# Side-chain replacements in a minibinder for an NlpC/P60 protein

The target was an NlpC/P60 family protein from Flavobacteriaceae, possibly a single domain of it.

Target sequence: MYDKPNDLESQPEFSKEETIFTAEQTNYTFRDSIVEYGMNLLGTPYVTAGNGKEGFDCSGYIYFVFQHFDIEVPRSTAGYENFGTEIPIEKVRKGDLLLFLSPTRDAIGHIGIVSAANGNESDFIHATSGSEMKVVITSLSNEGYTRRFVKAIRVL

The site spanned helices and loops near the target's N-terminus, a segment further along the chain, and the C-terminal tail, mixing nonpolar and charged side chains. The binder had 65 residues, forming two helices joined by a loop.

Starting binder: MTEAERRALRAELLQEIENQQDSYKELYDIYRAHGKLGSPYFRREKAKHEEIMAILRRQLAEVEQ

Predicted complex (target, then binder):
């Protein structure tokens, strides 16, 4: 198959005359695709240094999800110290990242993907080495995560 | 098909076209900002978008006849 990049000449047409509003349907977005892909990994075991379908650590899960979409993110939690654009928690959207302090160090040590945006009560998907030892959904209102929350960032 | 049914289908097709264009614009803007318009994922999504738009525009033209 002939496969030549032609990115600029192929920009879609944005005609207002072709747009008529009617009630309905298809609010499925790119951010929905990221979250759906991340949710398909629920239950995957936590594995130190893992970043494959057999297991993930926290940043390995984020890396694996975004790699599927050809979006580069840091592999380690240390790389997130100055990454992305900080977003007020009240303005987070599905697909944004939540960053948390390590339980034992004064540094970023945990990360999750917002799956349902609701300000300080947002849900996020993450691979946790806590009691679950797997990919789960947790609320930001969970006291352990509320206390360690540092900031939300946008990488999309 | 009645005229009422024709108008309803036309309106639905126009809404689907708008939704598809808005979805693609968001995707395009994100991948442009990341310098990833040449990436495999974006190229596949662009091809899907173009196919969907061709189908929707053909269906719209059929309804308007």

All structures and binding effects here came from calculation rather than experiment. Each design was built from, and compared with, the best one so far, called the reference. Replacements always refer to binder residues.

## L27I and H34L

Computed binding stayed about level with L27I and H34L, both in the first helix. Isoleucine lay against target F30, as leucine had. L34 exchanged histidine's hydrogen bond to the backbone of target V155 for a nonpolar contact with I71. The binder also moved, losing its salt bridge to target R93. Gains and losses may have cancelled, and the starting design remained the reference.

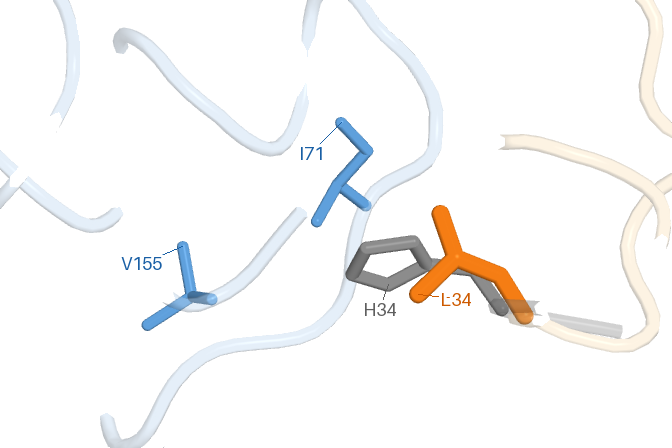
H34L near target I71 and V155, with the old binder overlaid on the new pose, the old side chain gray, the new one orange and target residues blue. Dashes in these pictures mark polar contacts in a single prediction; only those that persist from model to model count as bonds in the text.

## Y31L

Y31L, in the first helix, made computed binding go down sharply. Tyrosine had nestled against target F30, F69 and I71 and hydrogen-bonded to the F69 backbone. With leucine, the binder could not be placed reliably. A shorter, branched side chain probably could not substitute for the ring in this nonpolar patch.

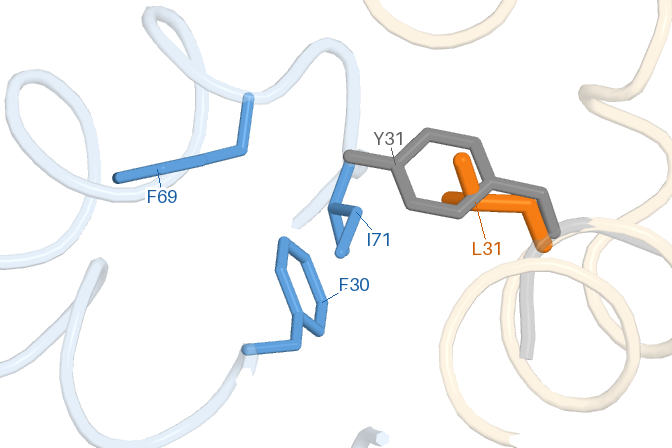
Y31L overlaid on the earlier pose, with target F30, F69 and I71.

## K36E and P40K

The design with K36E and P40K was expected to be a much weaker binder. In the connecting loop, K36 had formed a salt bridge with target E72, while P40, opening the second helix, only grazed target D70. The new binding position was uncertain. An acid facing E72 could be repelled, though losing proline's rigidity might also have mattered.

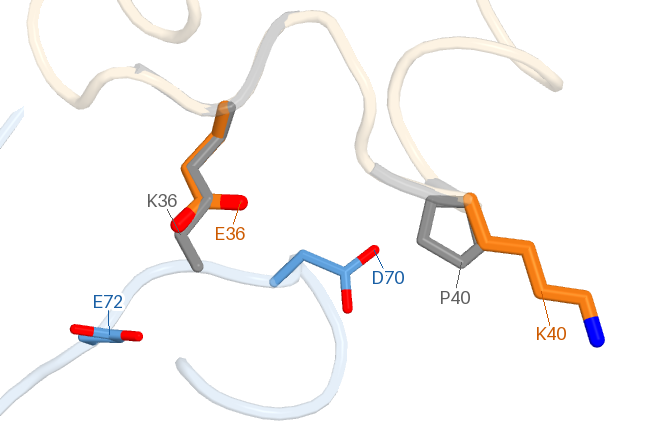
K36E and P40K overlaid on the earlier pose, with target D70 and E72.

## E16L and R43Y

Computed binding went up with E16L and R43Y, and this design became the reference. In the first helix, E16 had hydrogen-bonded to target T26, whereas leucine settled against F21, T22, A23 and T26. The binder shifted, and its N19, S23 and S39 gained hydrogen bonds. Position 43, in the second helix, had no lasting target contact before or after. The broader nonpolar fit at 16 was a plausible cause, but the replacements were not tested separately.

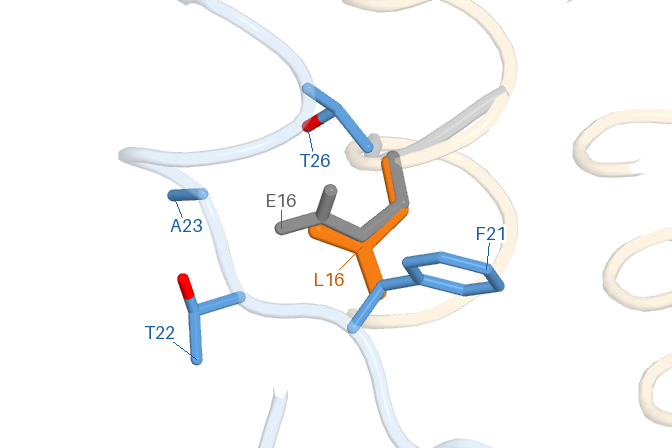
E16L with target F21, T22, A23 and T26, the old binder overlaid on the new pose.

## I30V

I30V, in the first helix, was computed to be unfavorable. Valine still reached target F30 and L156, as isoleucine had, but with one carbon fewer it presumably filled the space less well. A distant contact between binder Q59 and target F14 also disappeared.

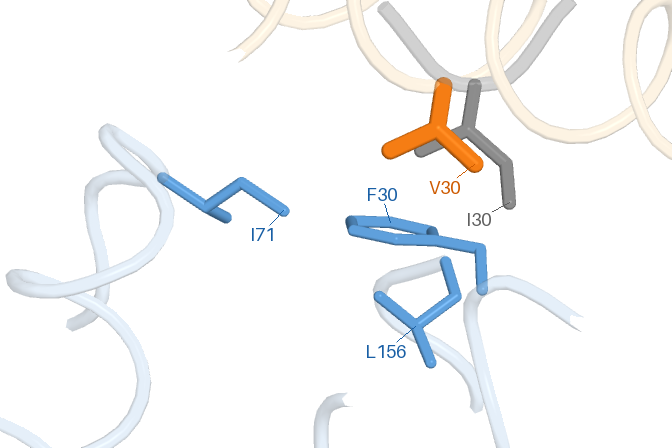
I30V with target F30, I71 and L156.

## L9F, E26K and I30A

Together, L9F, E26K and I30A sent computed binding far down. All lay in the first helix: L9 had touched target F14, E26 had formed salt bridges with target R31 and R93, and I30 had rested against target F30 and L156. No trustworthy arrangement emerged for the new complex. Lysine facing arginines and the space left by alanine were both likely liabilities, though neither could be singled out.

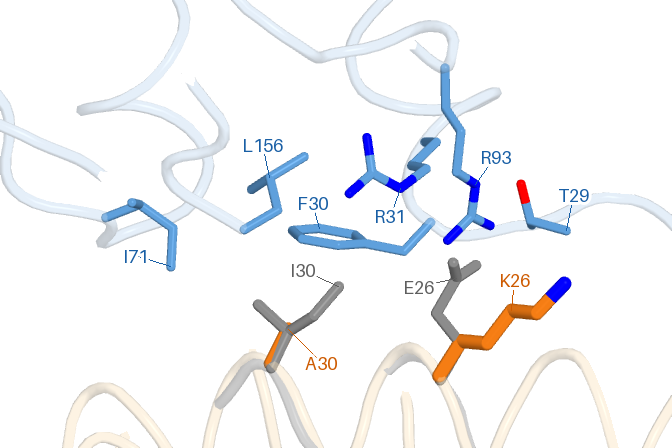
I30A and E26K overlaid on the earlier pose, near target F30, R31, R93 and L156.

## L27F

With L27F, the design was expected to be a stronger binder, and it became the reference. This first-helix position contacted target F30 both before and after. Phenylalanine's broad ring may have met that aromatic neighbor better than leucine or the earlier isoleucine could. The Q59 contact with target F14 vanished here too, so its loss was an unlikely explanation for the I30V result.

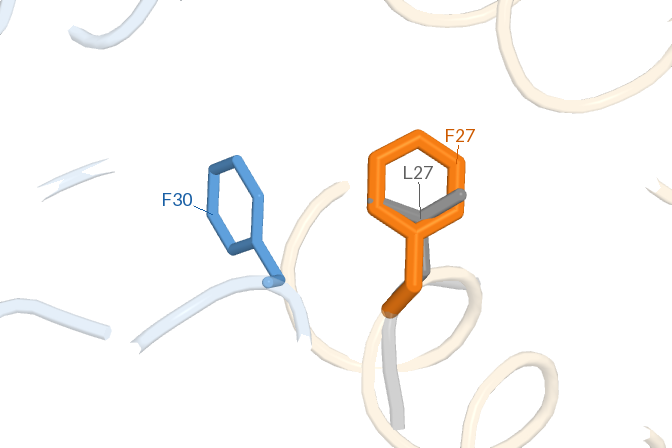
L27F beside target F30, the old binder overlaid on the new pose.

## L16Q and E51A

Computed binding went down with L16Q and E51A. Glutamine stayed against target F21, T22 and T26 and added a hydrogen bond to the F21 backbone, but lost leucine's contact with A23. As the binder moved, its S23 lost a hydrogen bond to target T26. Position 51, in the second helix, had no persistent target contact in either form. The result fitted a nonpolar preference at 16, without excluding an effect of E51A.

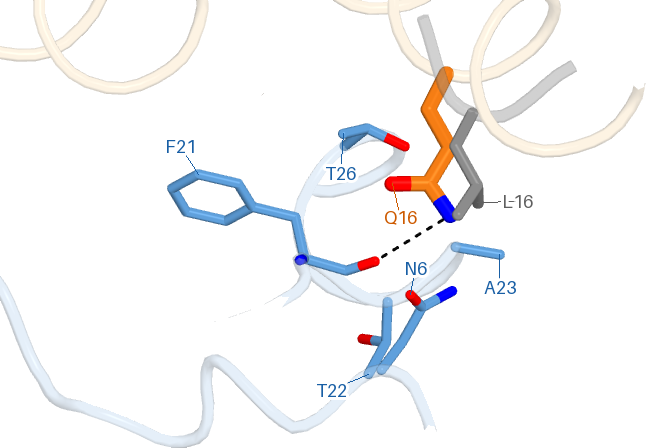
L16Q with target F21, T22, A23 and T26.

## I30A, P40M and Q59G

The combination of I30A, P40M and Q59G was computed to be strongly unfavorable. A30 kept contact with target L156 but no longer reached F30. Methionine, like proline, merely brushed target D70. Q59G removed a hydrogen bond to the backbone of target T19 and put flexible glycine into the second helix. The repositioned binder also lost L16's contacts with target F21 and T22. Blame could not be divided, but shrinking I30 again accompanied a decline.

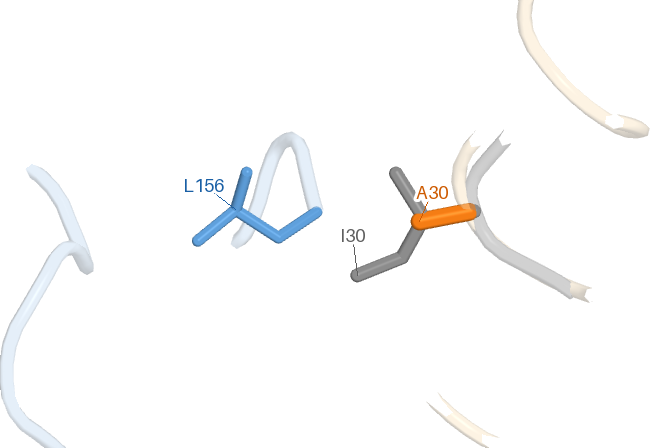
I30A beside target L156, the old binder overlaid on the new pose.

## L16M, E18R and S23N

L16M, E18R and S23N, all in the first helix, raised computed binding and became part of the reference. Methionine lay against target T22 and T26, giving up leucine's contacts with F21 and A23. N23 preserved serine's hydrogen bond to the target T26 backbone, and binder position 18 remained without a stable partner. The binder resettled, bringing L9 and L13 against target F14 and Y41 against target D70. That overall fit may have helped, since the local contacts did not explain the gain.

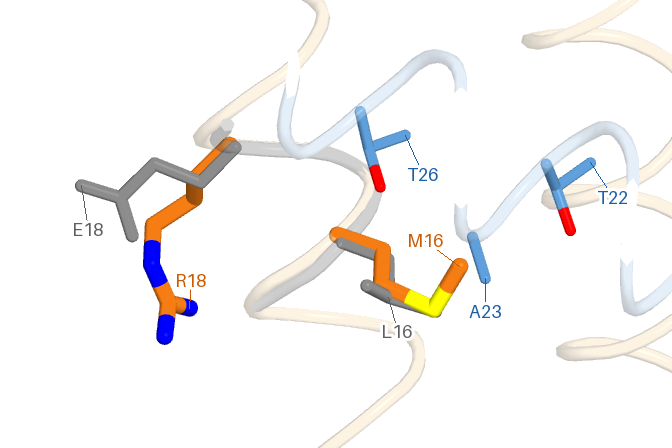
L16M and E18R with target T22, A23 and T26, the old binder overlaid on the new pose.

## Y31Q, I55W and R58K

A far weaker binder was expected from Y31Q, I55W and R58K. Q31 retained the hydrogen bond to the backbone of target F69 but lost the ring's contacts with F30 and I71. In the second helix, bulky W55 traded target E18 and T22 for I20 and a hydrogen bond to the T19 backbone, still touching F21. K58 lacked arginine's salt bridge to target E18. The binder shifted, and any of these changes could have contributed.

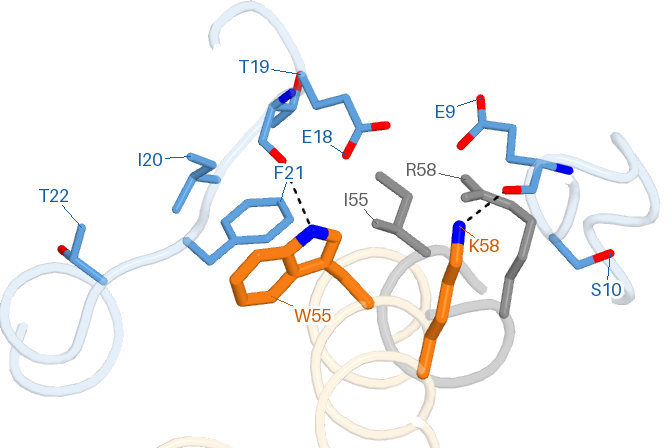
I55W and R58K with target E18, T19, I20, F21 and T22.

## Y31F and L56A

Y31F and L56A left computed binding essentially unchanged, so the reference stood. F31 kept the contacts with target F30 and I71 but, lacking a hydroxyl, lost the hydrogen bond to F69. The binder adjusted, and second-helix A56 met target F21 where leucine had met T22. Alongside the leucine and glutamine results, this suggested that the ring at 31 mattered more than its hydrogen bond.

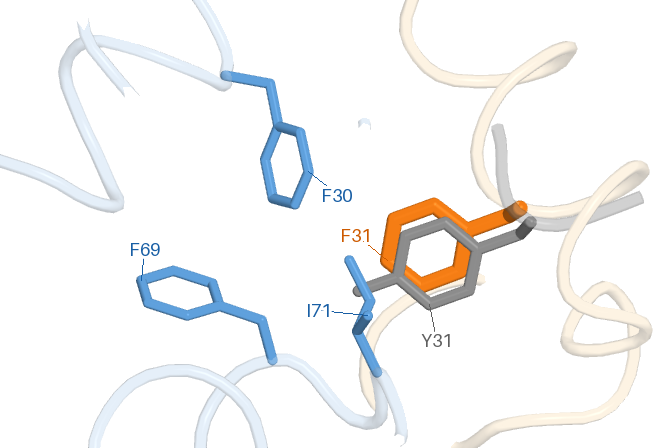
Y31F with target F30, F69 and I71.

## N19Q

N19Q, in the first helix, was computed to be roughly neutral and was not kept. Asparagine had only skimmed target T26 and N27, while the longer glutamine rested against T26. Elsewhere, binder L13 and K48 lost contacts, and E62 gained a backbone hydrogen bond to target E13 while approaching its like charge. These changes may have offset one another.

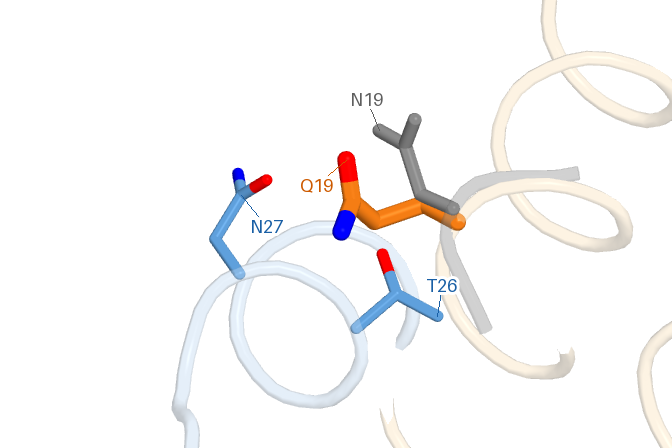
N19Q with target T26 and N27.

## K36E

On its own, K36E made computed binding go down. The loop lost its contact and salt bridge with target E72, and glutamate only brushed D70. Binder M16 also lost its hold on target T22 and T26. These acidic neighbors of the loop apparently suited a positive charge. The decline was smaller than with P40K included, although the reference had changed since then.

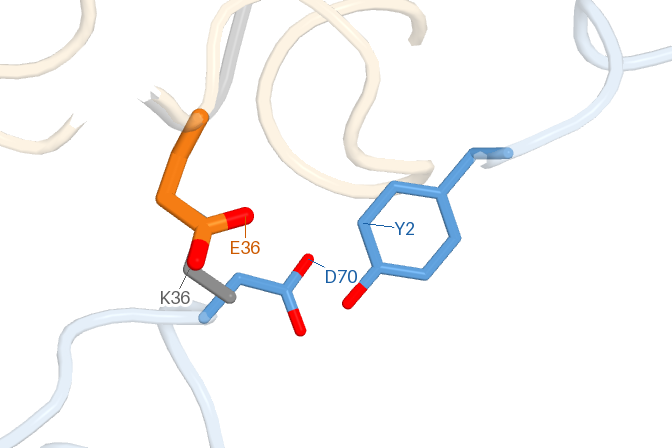
K36E with target Y2 and D70, the old binder overlaid on the new pose.

## V63I

Computed binding held about steady with V63I, which was not carried forward. At the end of the second helix, isoleucine made fuller contact with target P12 and F14, which valine had hardly reached. Binder K48 meanwhile parted from target F21 and Q25, possibly cancelling any benefit.

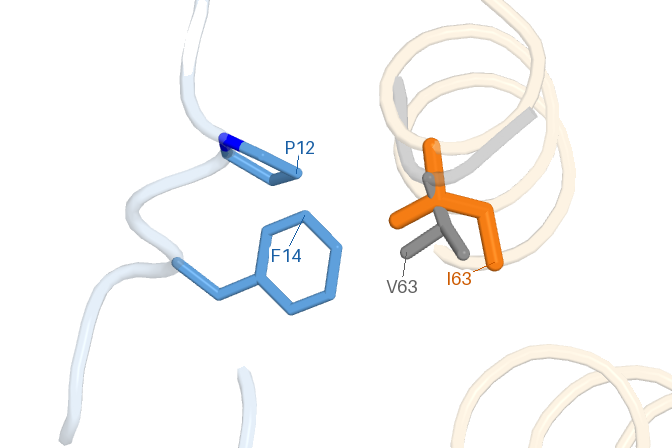
V63I with target P12 and F14.

## E3D, K36A and Y41Q

The design carrying E3D, K36A and Y41Q was expected to bind much more weakly. Position 3, in the first helix, had no regular target partner either way. A36 lost the salt bridge to target E72. In the second helix, Q41 still touched target F69 and D70 and kept its backbone hydrogen bond to D70, but lost tyrosine's contact with F30. Removing the charge and the ring probably both hurt, though their effects were not separated.

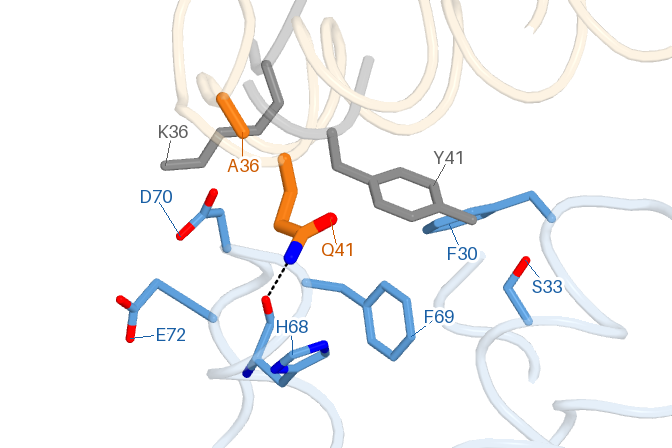
Y41Q and K36A with target F30, F69, D70 and E72.

## What the target wants from a binder

The best design was the one made with L16M, E18R and S23N. It differed from the start by E16M, E18R, S23N, L27F and R43Y, and was expected to be a much stronger binder, with a confidently modelled interface.

Final binder: MTEAERRALRAELLQMIRNQQDNYKEFYDIYRAHGKLGSPYFYREKAKHEEIMAILRRQLAEVEQ

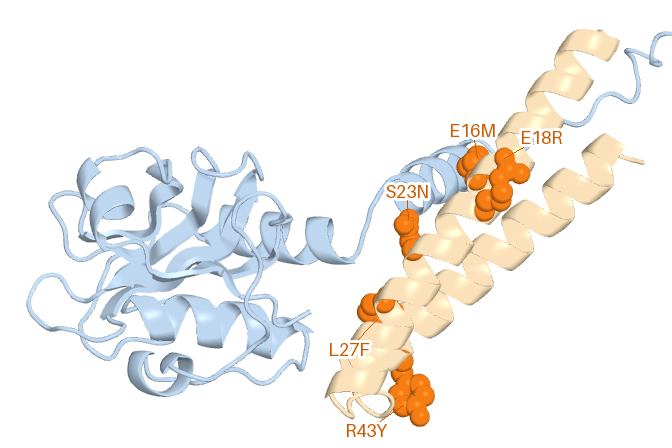
The final complex, with the target pale blue, the binder pale orange and side chains that differ from the start as orange spheres.

Above all, the predictions favored large nonpolar side chains around target F30: phenylalanine at binder position 27, isoleucine at 30, an aromatic ring at 31 and, less certainly, tyrosine at 41. Single replacements supported the first three directly.

Around that patch, the favored designs matched the target's charges, with binder K36 facing E72, E26 facing R31 and R93, and R58 facing E18. Only position 36 was tested alone. Further along the site, they placed leucine or methionine at 16 against target T22 and T26, and kept I55 against target F21 and T22.

The predictions argued against shrinking I30, removing the ring at 31 or putting an acid at 36. Lysine at 26, glutamine at 16 or 41, tryptophan at 55 and glycine at 59 were also suspect, though each was seen only in combination. Longer side chains at 19 and 63 added local contact without a clear gain in computed binding.